# Side-chain changes in a minibinder designed against an S1-like domain-containing protein

Target, an S1-like domain-containing protein (possibly a single domain of it): MGKVQDHKRSAKSKNQVDTTVQKSARADRFEVSGVVTNCLPNTMFRVQVDQSDVAQMVGRTLLGTLVGKMRLFRIRVMPGDLVKGYVSKYDLEKCKITYRSTQKTLQ

Starting minibinder, 71 residues: SNRMFRLIRRLGRALGESNEREARRAEAEIRREAARNPRYAHYHDLPDDLRAAMRDPDADVEALIRRYMNQ

Folding the sequences together gives this model.
């Protein structure tokens, strides 16, 4: 019998093509992005947040560290670089940096 | 030899630095090496897997690379 209730929310017919790549949002952390202002000892960085899923993080400066993939590939991070990362809801003073993007675009 | 490892690192760095031209060059080299040497044939799919994993903040890229390298 039952069926109307469970998981039946989605319009399953449109889920076929556009959403082939999916990942779950993590409830225990949220995204930030911003600019590196300082390089610190021990491969740490000050990151001034420009955008975040959590609005009160915007404008804050966090202590950032590189995630394993950035260390694995020896991705260098310098003051002025635009970065993305995440913050654990359990430690709002720190972030994990997952991406470095080019700040200089062709003008 | 060590060439495949250098190509994988080159690809990962290019992806992490948002350098698409260099990433495509490294991908082509990896696929060329996989086609040339049967020992590395299973690496043919690595560029697609790595690109997806680099975009996913939850993906364990180190584990992905280890799986390819330990085969």
């Amino acid at each position: 019998m039952g069926k109307v209730q469970d998981h039946k929310r989605s319009a399953k017919s449109k889920n076929q093509v556009d959403t082939t790549v999916q990942k779950s949002a993590r409830a225990d952390r949220f995204e930030v992005s911003g600019v590196v202002t300082n390089c610190l000892p021990n491969t740490m960085f000050r990151v001034q947040v420009d955008q975040s899923d959590v609005a009160q993080m915007v404008g804050r400066t966090l202590l950032g560290t590189l995630v394993g993939k950035m260390r694995l590939f020896r991705i260098r991070v310098m003051p002025g670089d635009l970065v993305k990362g995440y913050v654990s809801k359990y430690d709002l003073e720190k972030c994990k940096i997952t991406y470095r993007s080019t700040q200089k675009t062709l003008q | 030899s060590n060439r495949m490892f250098r190509l994988i690192r080159r690809l990962g760095r290019a992806l992490g630095e948002s350098n698409e031209r260099e990433a495509r060059r490294a991908e082509a080299e990896i696929r060329r090496e996989a086609a040339r040497n049967p020992r590395y044939a299973h690496y043919h799919d690595l560029p697609d897997d790595l690109r997806a994993a680099m975009r996913d903040p939850d993906a364990d890229v180190e584990a992905l690379i280890r799986r390819y390298m330990n085969q």

The site on the target comprised a helical stretch bearing K69, L72 and F73, the following loop with R74 and I75, and a strand surface around Y99 and R100. It thus mixed nonpolar groups with positive charges, which also included R26 and R29. The starting binder met it with helices 1, 3 and 4 and the loop between the last two.

All structures and outcomes were computed rather than measured, with differences in binding reflecting how a structure prediction model rated each interface. Each design was made from, and compared with, the best one up to that point, called the working design.

## 1. E17P

Binder E17, in helix 1, lay against target R100 and formed a salt bridge with it. With proline in its place, the design ranked lower than the starting sequence and could not be placed reliably on the target. Proline removes both the charge and the backbone amide hydrogen, so a disturbed helix may have compounded the loss of the side-chain contact.

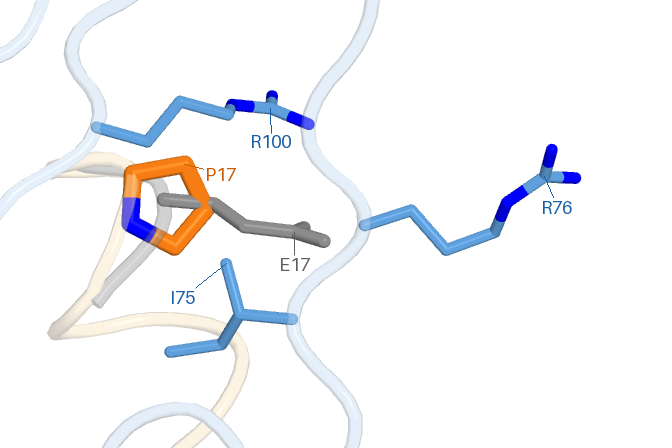
E17P laid onto the earlier pose, with the old side chain in gray, the new one in orange, and target I75, R76 and R100 in blue. Only one of the repeated predictions is pictured each time, with dashes for its possible hydrogen bonds; some don't hold up in repeat predictions, and the text doesn't count them.

## 2. E17R

Binder E17 was next changed to arginine, reversing the charge that faced target R100. The predicted effect was negative. R17 rested against target I75 and R100, and binder G16, A53 and P57 gained contacts with target R100, K69 and Y86, respectively. Repulsion between the adjacent arginines probably outweighed these additions.

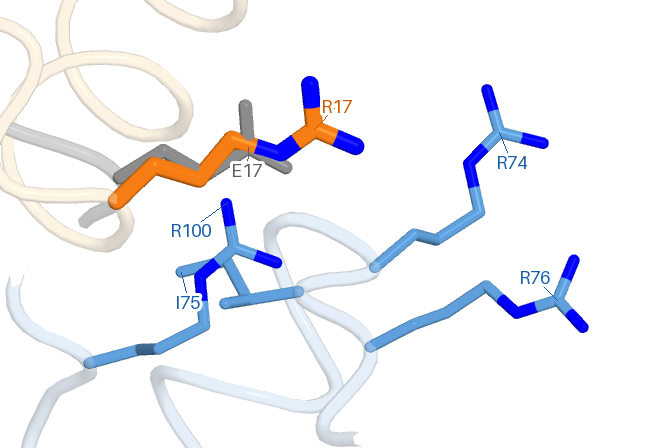
E17R with target R74, I75, R76 and R100.

## 3. G12S and E17K

In helix 1, serine replaced binder G12, which grazed target F73 and I75, and lysine replaced E17, the partner of target R100. This design scored far below the working design, and its binding mode was uncertain. Lysine may have been repelled by the basic surface, and serine may have crowded a nonpolar spot, but the two effects were not separated.

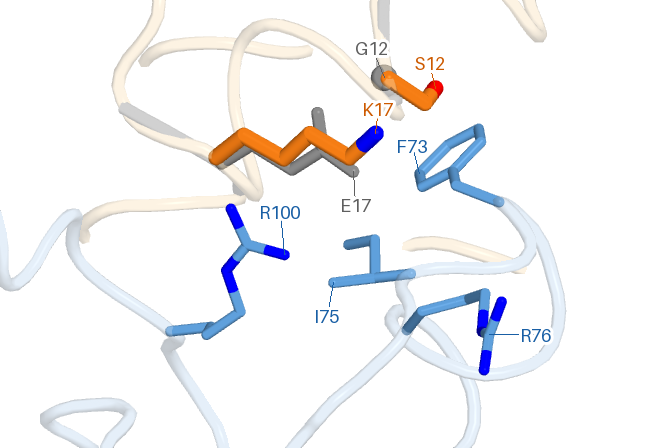
G12S and E17K laid onto the earlier pose, with target F73, I75, R76 and R100.

## 4. G16N and E17K

Binder G16, in marginal contact with target I75 and R100, became asparagine, while lysine again replaced the salt-bridging E17. The calculation disfavored the pair and gave no dependable arrangement of the chains. The result fitted a penalty for positive charge at position 17, although the share due to asparagine remained unknown.

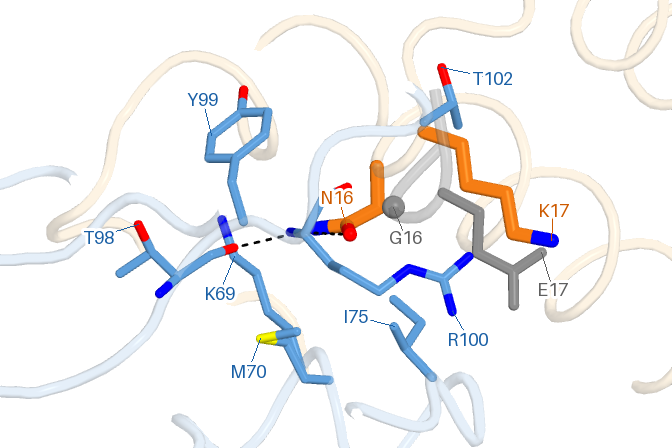
G16N and E17K among target residues including M70, I75, Y99 and R100.

## 5. E17N and L50Y

Asparagine replaced binder E17 opposite target R100, and tyrosine replaced binder L50, which leaned on target F73 from helix 3. The predicted effect was strongly negative. No trustworthy complex emerged, so contacts could not explain it. The shorter, neutral residue at 17, the bulkier one at 50, or both could have been responsible.

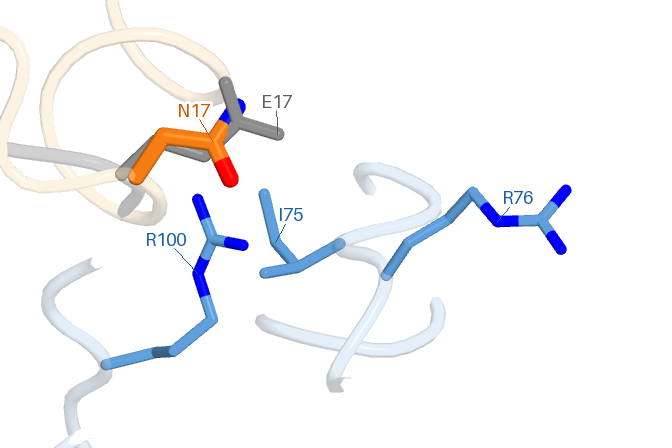
E17N with target I75, R76 and R100.

## 6. G12L and R13E

Binder G12 became leucine and its neighbor R13 became glutamate. Both had only brushed target F73 and I75, with R13 also skirting target R74 and R76. The design ranked far lower, and its position on the target was unresolved. An acid might seem suited to this basic loop, but leucine may have lacked room, or the arginine may have mattered more than its light contacts suggested.

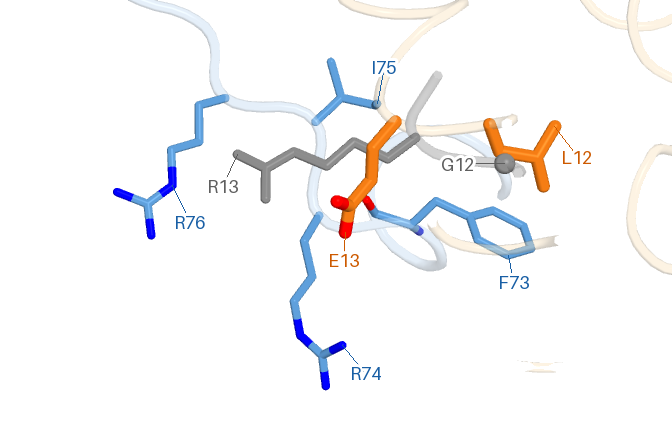
G12L and R13E with target F73, R74, I75 and R76.

## 7. E62G

Binder E62, in helix 4, just reached target L72 and was cut back to glycine. The ranking was essentially unchanged, and the change was not kept. G62 made no persistent contact, consistent with a peripheral position. Elsewhere, binder S18 met target T102, and binder E17 exchanged its salt bridge to target R100 for a hydrogen bond from its own backbone.

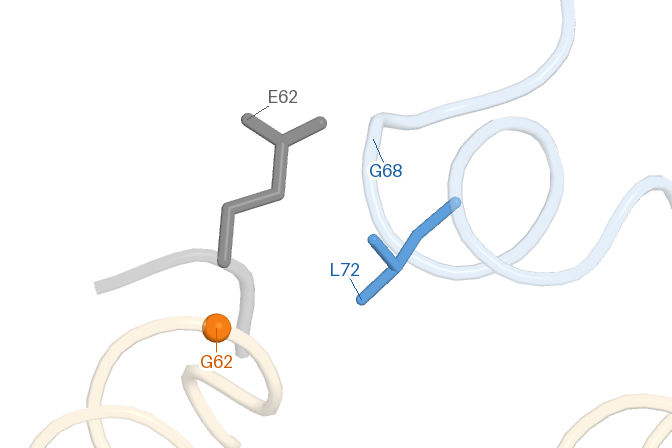
E62G with target G68 and L72.

## 8. S18Q

Glutamine replaced binder S18, a loop residue in slight contact with target R100 and S101. The design scored about level with the working design and was set aside. Q18 extended to target Y99, so a longer side chain could reach the strand surface. The cost of partly burying a polar amide may have canceled any benefit.

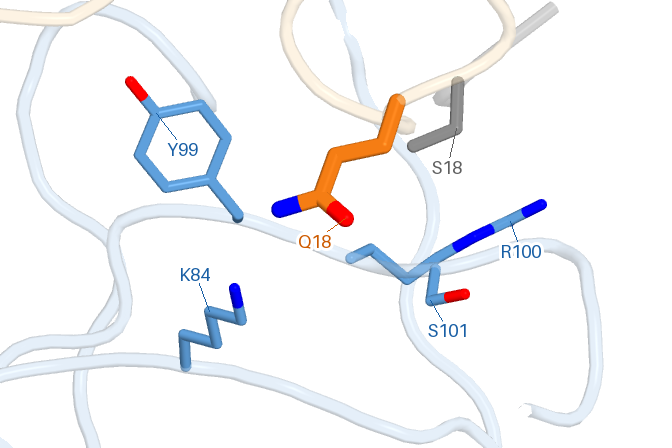
S18Q with target K84, Y99, R100 and S101.

## 9. M54V

Binder M54, in helix 3, nestled against target K69 and F73 and hydrogen-bonded to K69 through its backbone. Valine at this position was disfavored, leaving no well-defined complex. Being short and branched near the backbone, valine probably could not span the same surface, and it is also less suited to a helix. The starting sequence remained the working design.

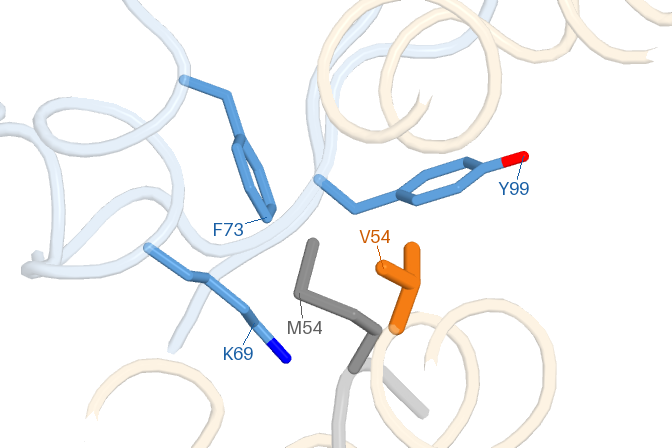
M54V with target K69, F73 and Y99.

## 10. R9F

Binder R9, in helix 1, donated a hydrogen bond to the backbone of target L72 and lay close to target R74. With phenylalanine here, the design ranked higher and became the working design. F9 settled against target F73, and the backbone of binder A53 gained a hydrogen bond to target K69. Aromatic packing and relief from charge repulsion together appear to have been worth more than the lost hydrogen bond.

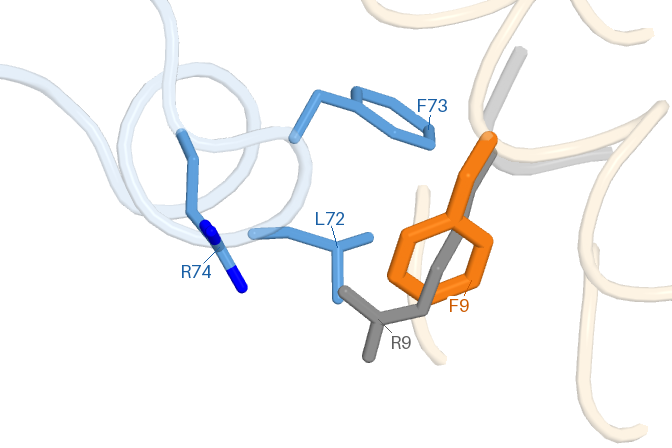
R9F with target L72, F73 and R74.

## 11. G16A

In the working design, now carrying F9, binder G16 shared a backbone-to-backbone hydrogen bond with target R100. Changing it to alanine had a negative predicted effect. A16 touched target I75, but that hydrogen bond disappeared. Binder E17 also stopped packing against target R100, binder S18 lost its bond to the same residue, and binder L50 left target F73. The added methyl group may have nudged the binder out of its earlier fit.

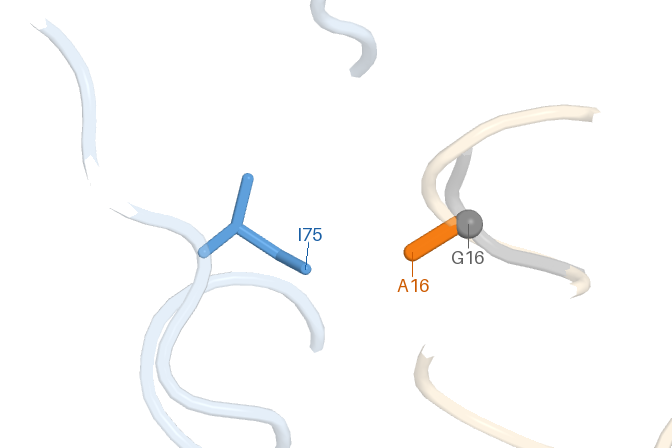
G16A beside target I75, with the old binder laid onto the new pose.

## 12. R13I

Isoleucine replaced binder R13, which in the working design hydrogen-bonded to the backbone of target R74. The calculation strongly disfavored it. I13 lay against target F73 but had no side-chain donor for that bond, and binder S18 lost its hydrogen bond to the backbone of target R100. The position seemed better served by a long, flexible side chain with a polar tip than by more nonpolar contact.

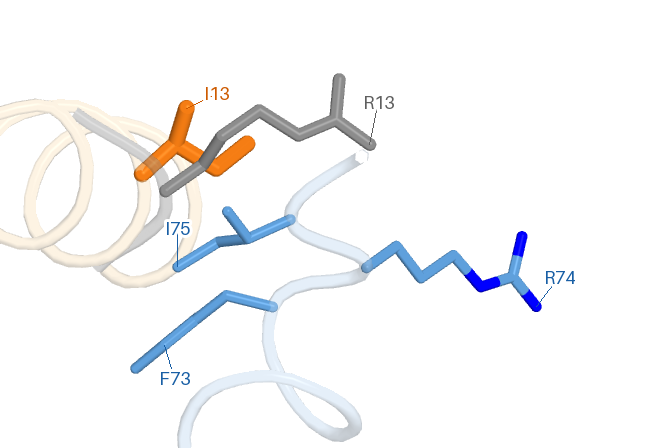
R13I with target F73, R74 and I75.

## 13. D58Q

Binder D58, a loop residue salt-bridged to target R29, was changed to glutamine. The predicted effect was neutral, and aspartate was retained. Q58 hydrogen-bonded to target E31, binder E17 gained a bond to the backbone of target R76, and binder I65 parted from target F73. These gains and losses apparently balanced.

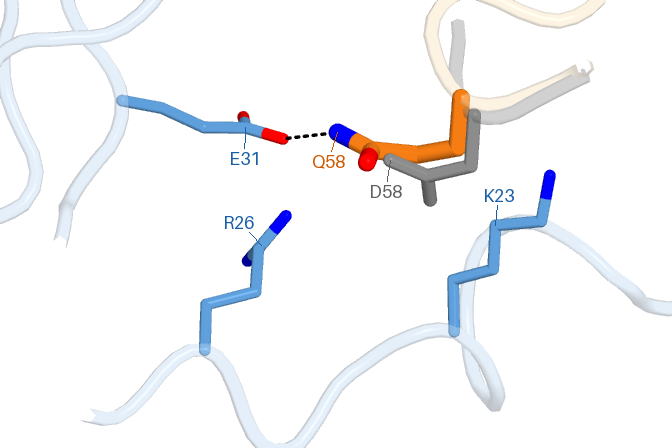
D58Q with target K23, R26 and E31, the old binder laid onto the new pose.

## 14. G16A and M54F

Alanine replaced binder G16, the backbone partner of target R100, and phenylalanine replaced binder M54, which contacted target K69 and F73. The combination scored below the working design. A16 kept its backbone bond and reached target I75, while F54 preserved the packing but not the hydrogen bond to target K69. Binder E17 and L50 no longer lay against target R100 and F73, respectively. Since G16A alone also ranked lower, M54F offered no rescue but was not shown to be harmful itself.

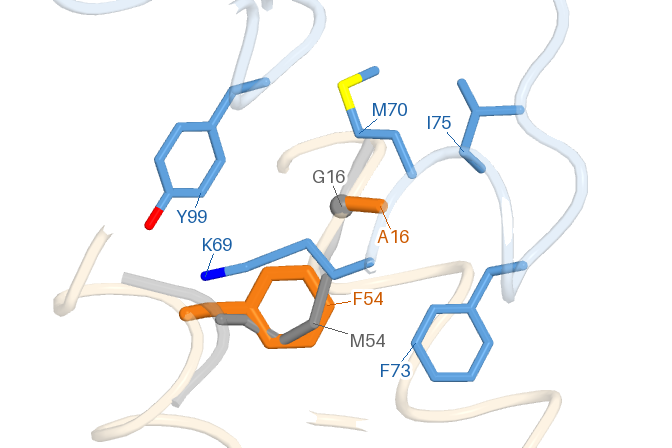
G16A and M54F with target K69, M70, F73, I75 and Y99, the old binder laid onto the new pose.

## 15. E17Y

Binder E17, now touching target I75 as well as pairing with target R100, became tyrosine. The design ranked about the same and was not carried forward. Y17 stayed against both residues and hydrogen-bonded to the backbone of target R76. A negative charge therefore seemed dispensable, at least with F9 present, when the replacement supplied packing and another polar contact.

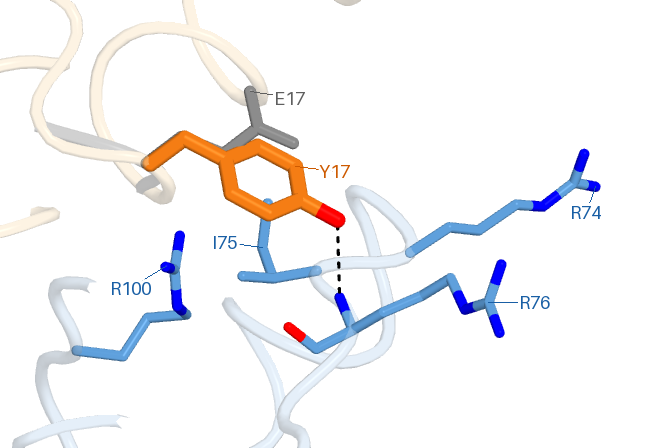
E17Y with target R74, I75, R76 and R100, the old binder laid onto the new pose.

## 16. G16A and S18M

Binder G16 and S18, both hydrogen-bonded to the backbone of target R100, became alanine and methionine. This design scored far above the working design and replaced it. M18 stretched across target K84, Y99 and S101, while A16 touched target I75 and retained the backbone bond. Binder V61 gained contact with target L72, and binder L50 again left target F73.

Because G16A alone had ranked lower, the gain pointed to methionine, whose flexible nonpolar chain can fit against an aromatic ring and the hydrocarbon stem of a lysine. S18M was never tested alone, so whether it needed A16 remained open.

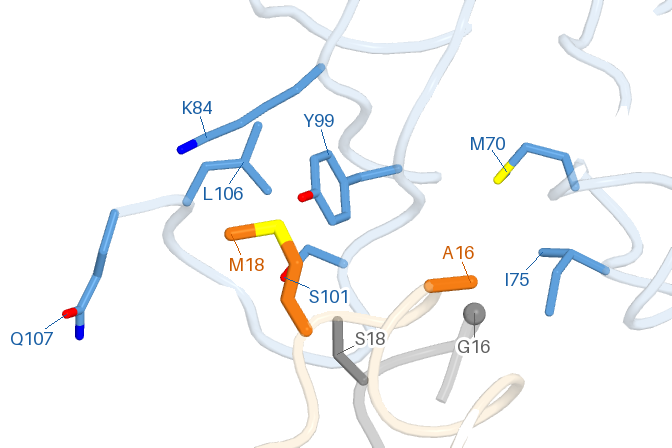
G16A and S18M among target residues including I75, K84, Y99 and S101.

## 17. G12F

In the working design carrying F9, A16 and M18, binder G12 made only glancing contact with target F73. Substituting phenylalanine had a large negative predicted effect, and the binder could no longer be positioned with confidence. As with the serine and leucine designs, which each carried a second change, the result suggested that helix 1 passed too close to the target here to admit a larger residue.

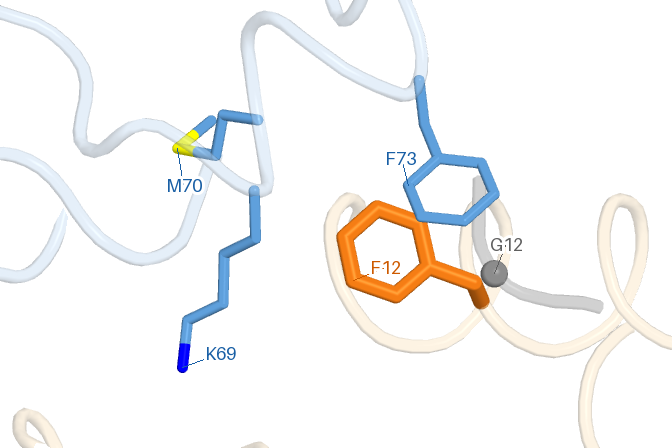
G12F with target K69, M70 and F73.

## The final design

Design 16 was the best overall. It carried R9F, G16A and S18M, ranked far higher than the starting sequence, and had a confidently predicted interface.

Final sequence: SNRMFRLIFRLGRALAEMNEREARRAEAEIRREAARNPRYAHYHDLPDDLRAAMRDPDADVEALIRRYMNQ

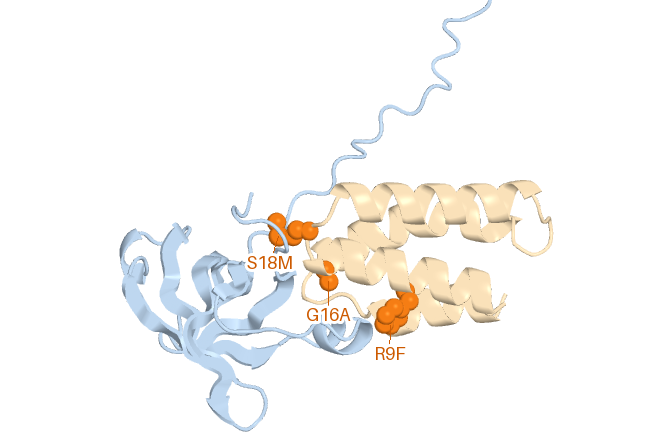
The whole final complex, with the target in pale blue, the binder in pale orange, and the side chains changed by R9F, G16A and S18M as orange spheres.

## What the target wants from a binder

The predictions favored nonpolar coverage of two patches. Target F73 was surrounded by binder F9, M54, V61 and I65, with binder V61 and E62 on neighboring target L72. The surface formed by target K84, Y99 and S101 favored a long nonpolar residue at binder position 18, tested as methionine alongside A16. Binder R13, A16 and E17 also covered target I75.

Polar contacts framed this packing. The backbones of binder A53, M54 and D56 hydrogen-bonded to target K69, and those of binder A16 and E17 paired with the backbones of target R100 and T102. Binder E17 formed a salt bridge with target R100, as did binder D58 with target R26 and R29, although tyrosine at 17 and glutamine at 58 served about equally well.

On the binder, the predictions favored keeping glycine at 12 and long, flexible side chains at 13 and 54, namely arginine and methionine. They argued against positive charge at 9 or 17, where it faced target arginines, and against proline at 17, β-branched residues at 13 or 54, and alanine at 16 without methionine at 18.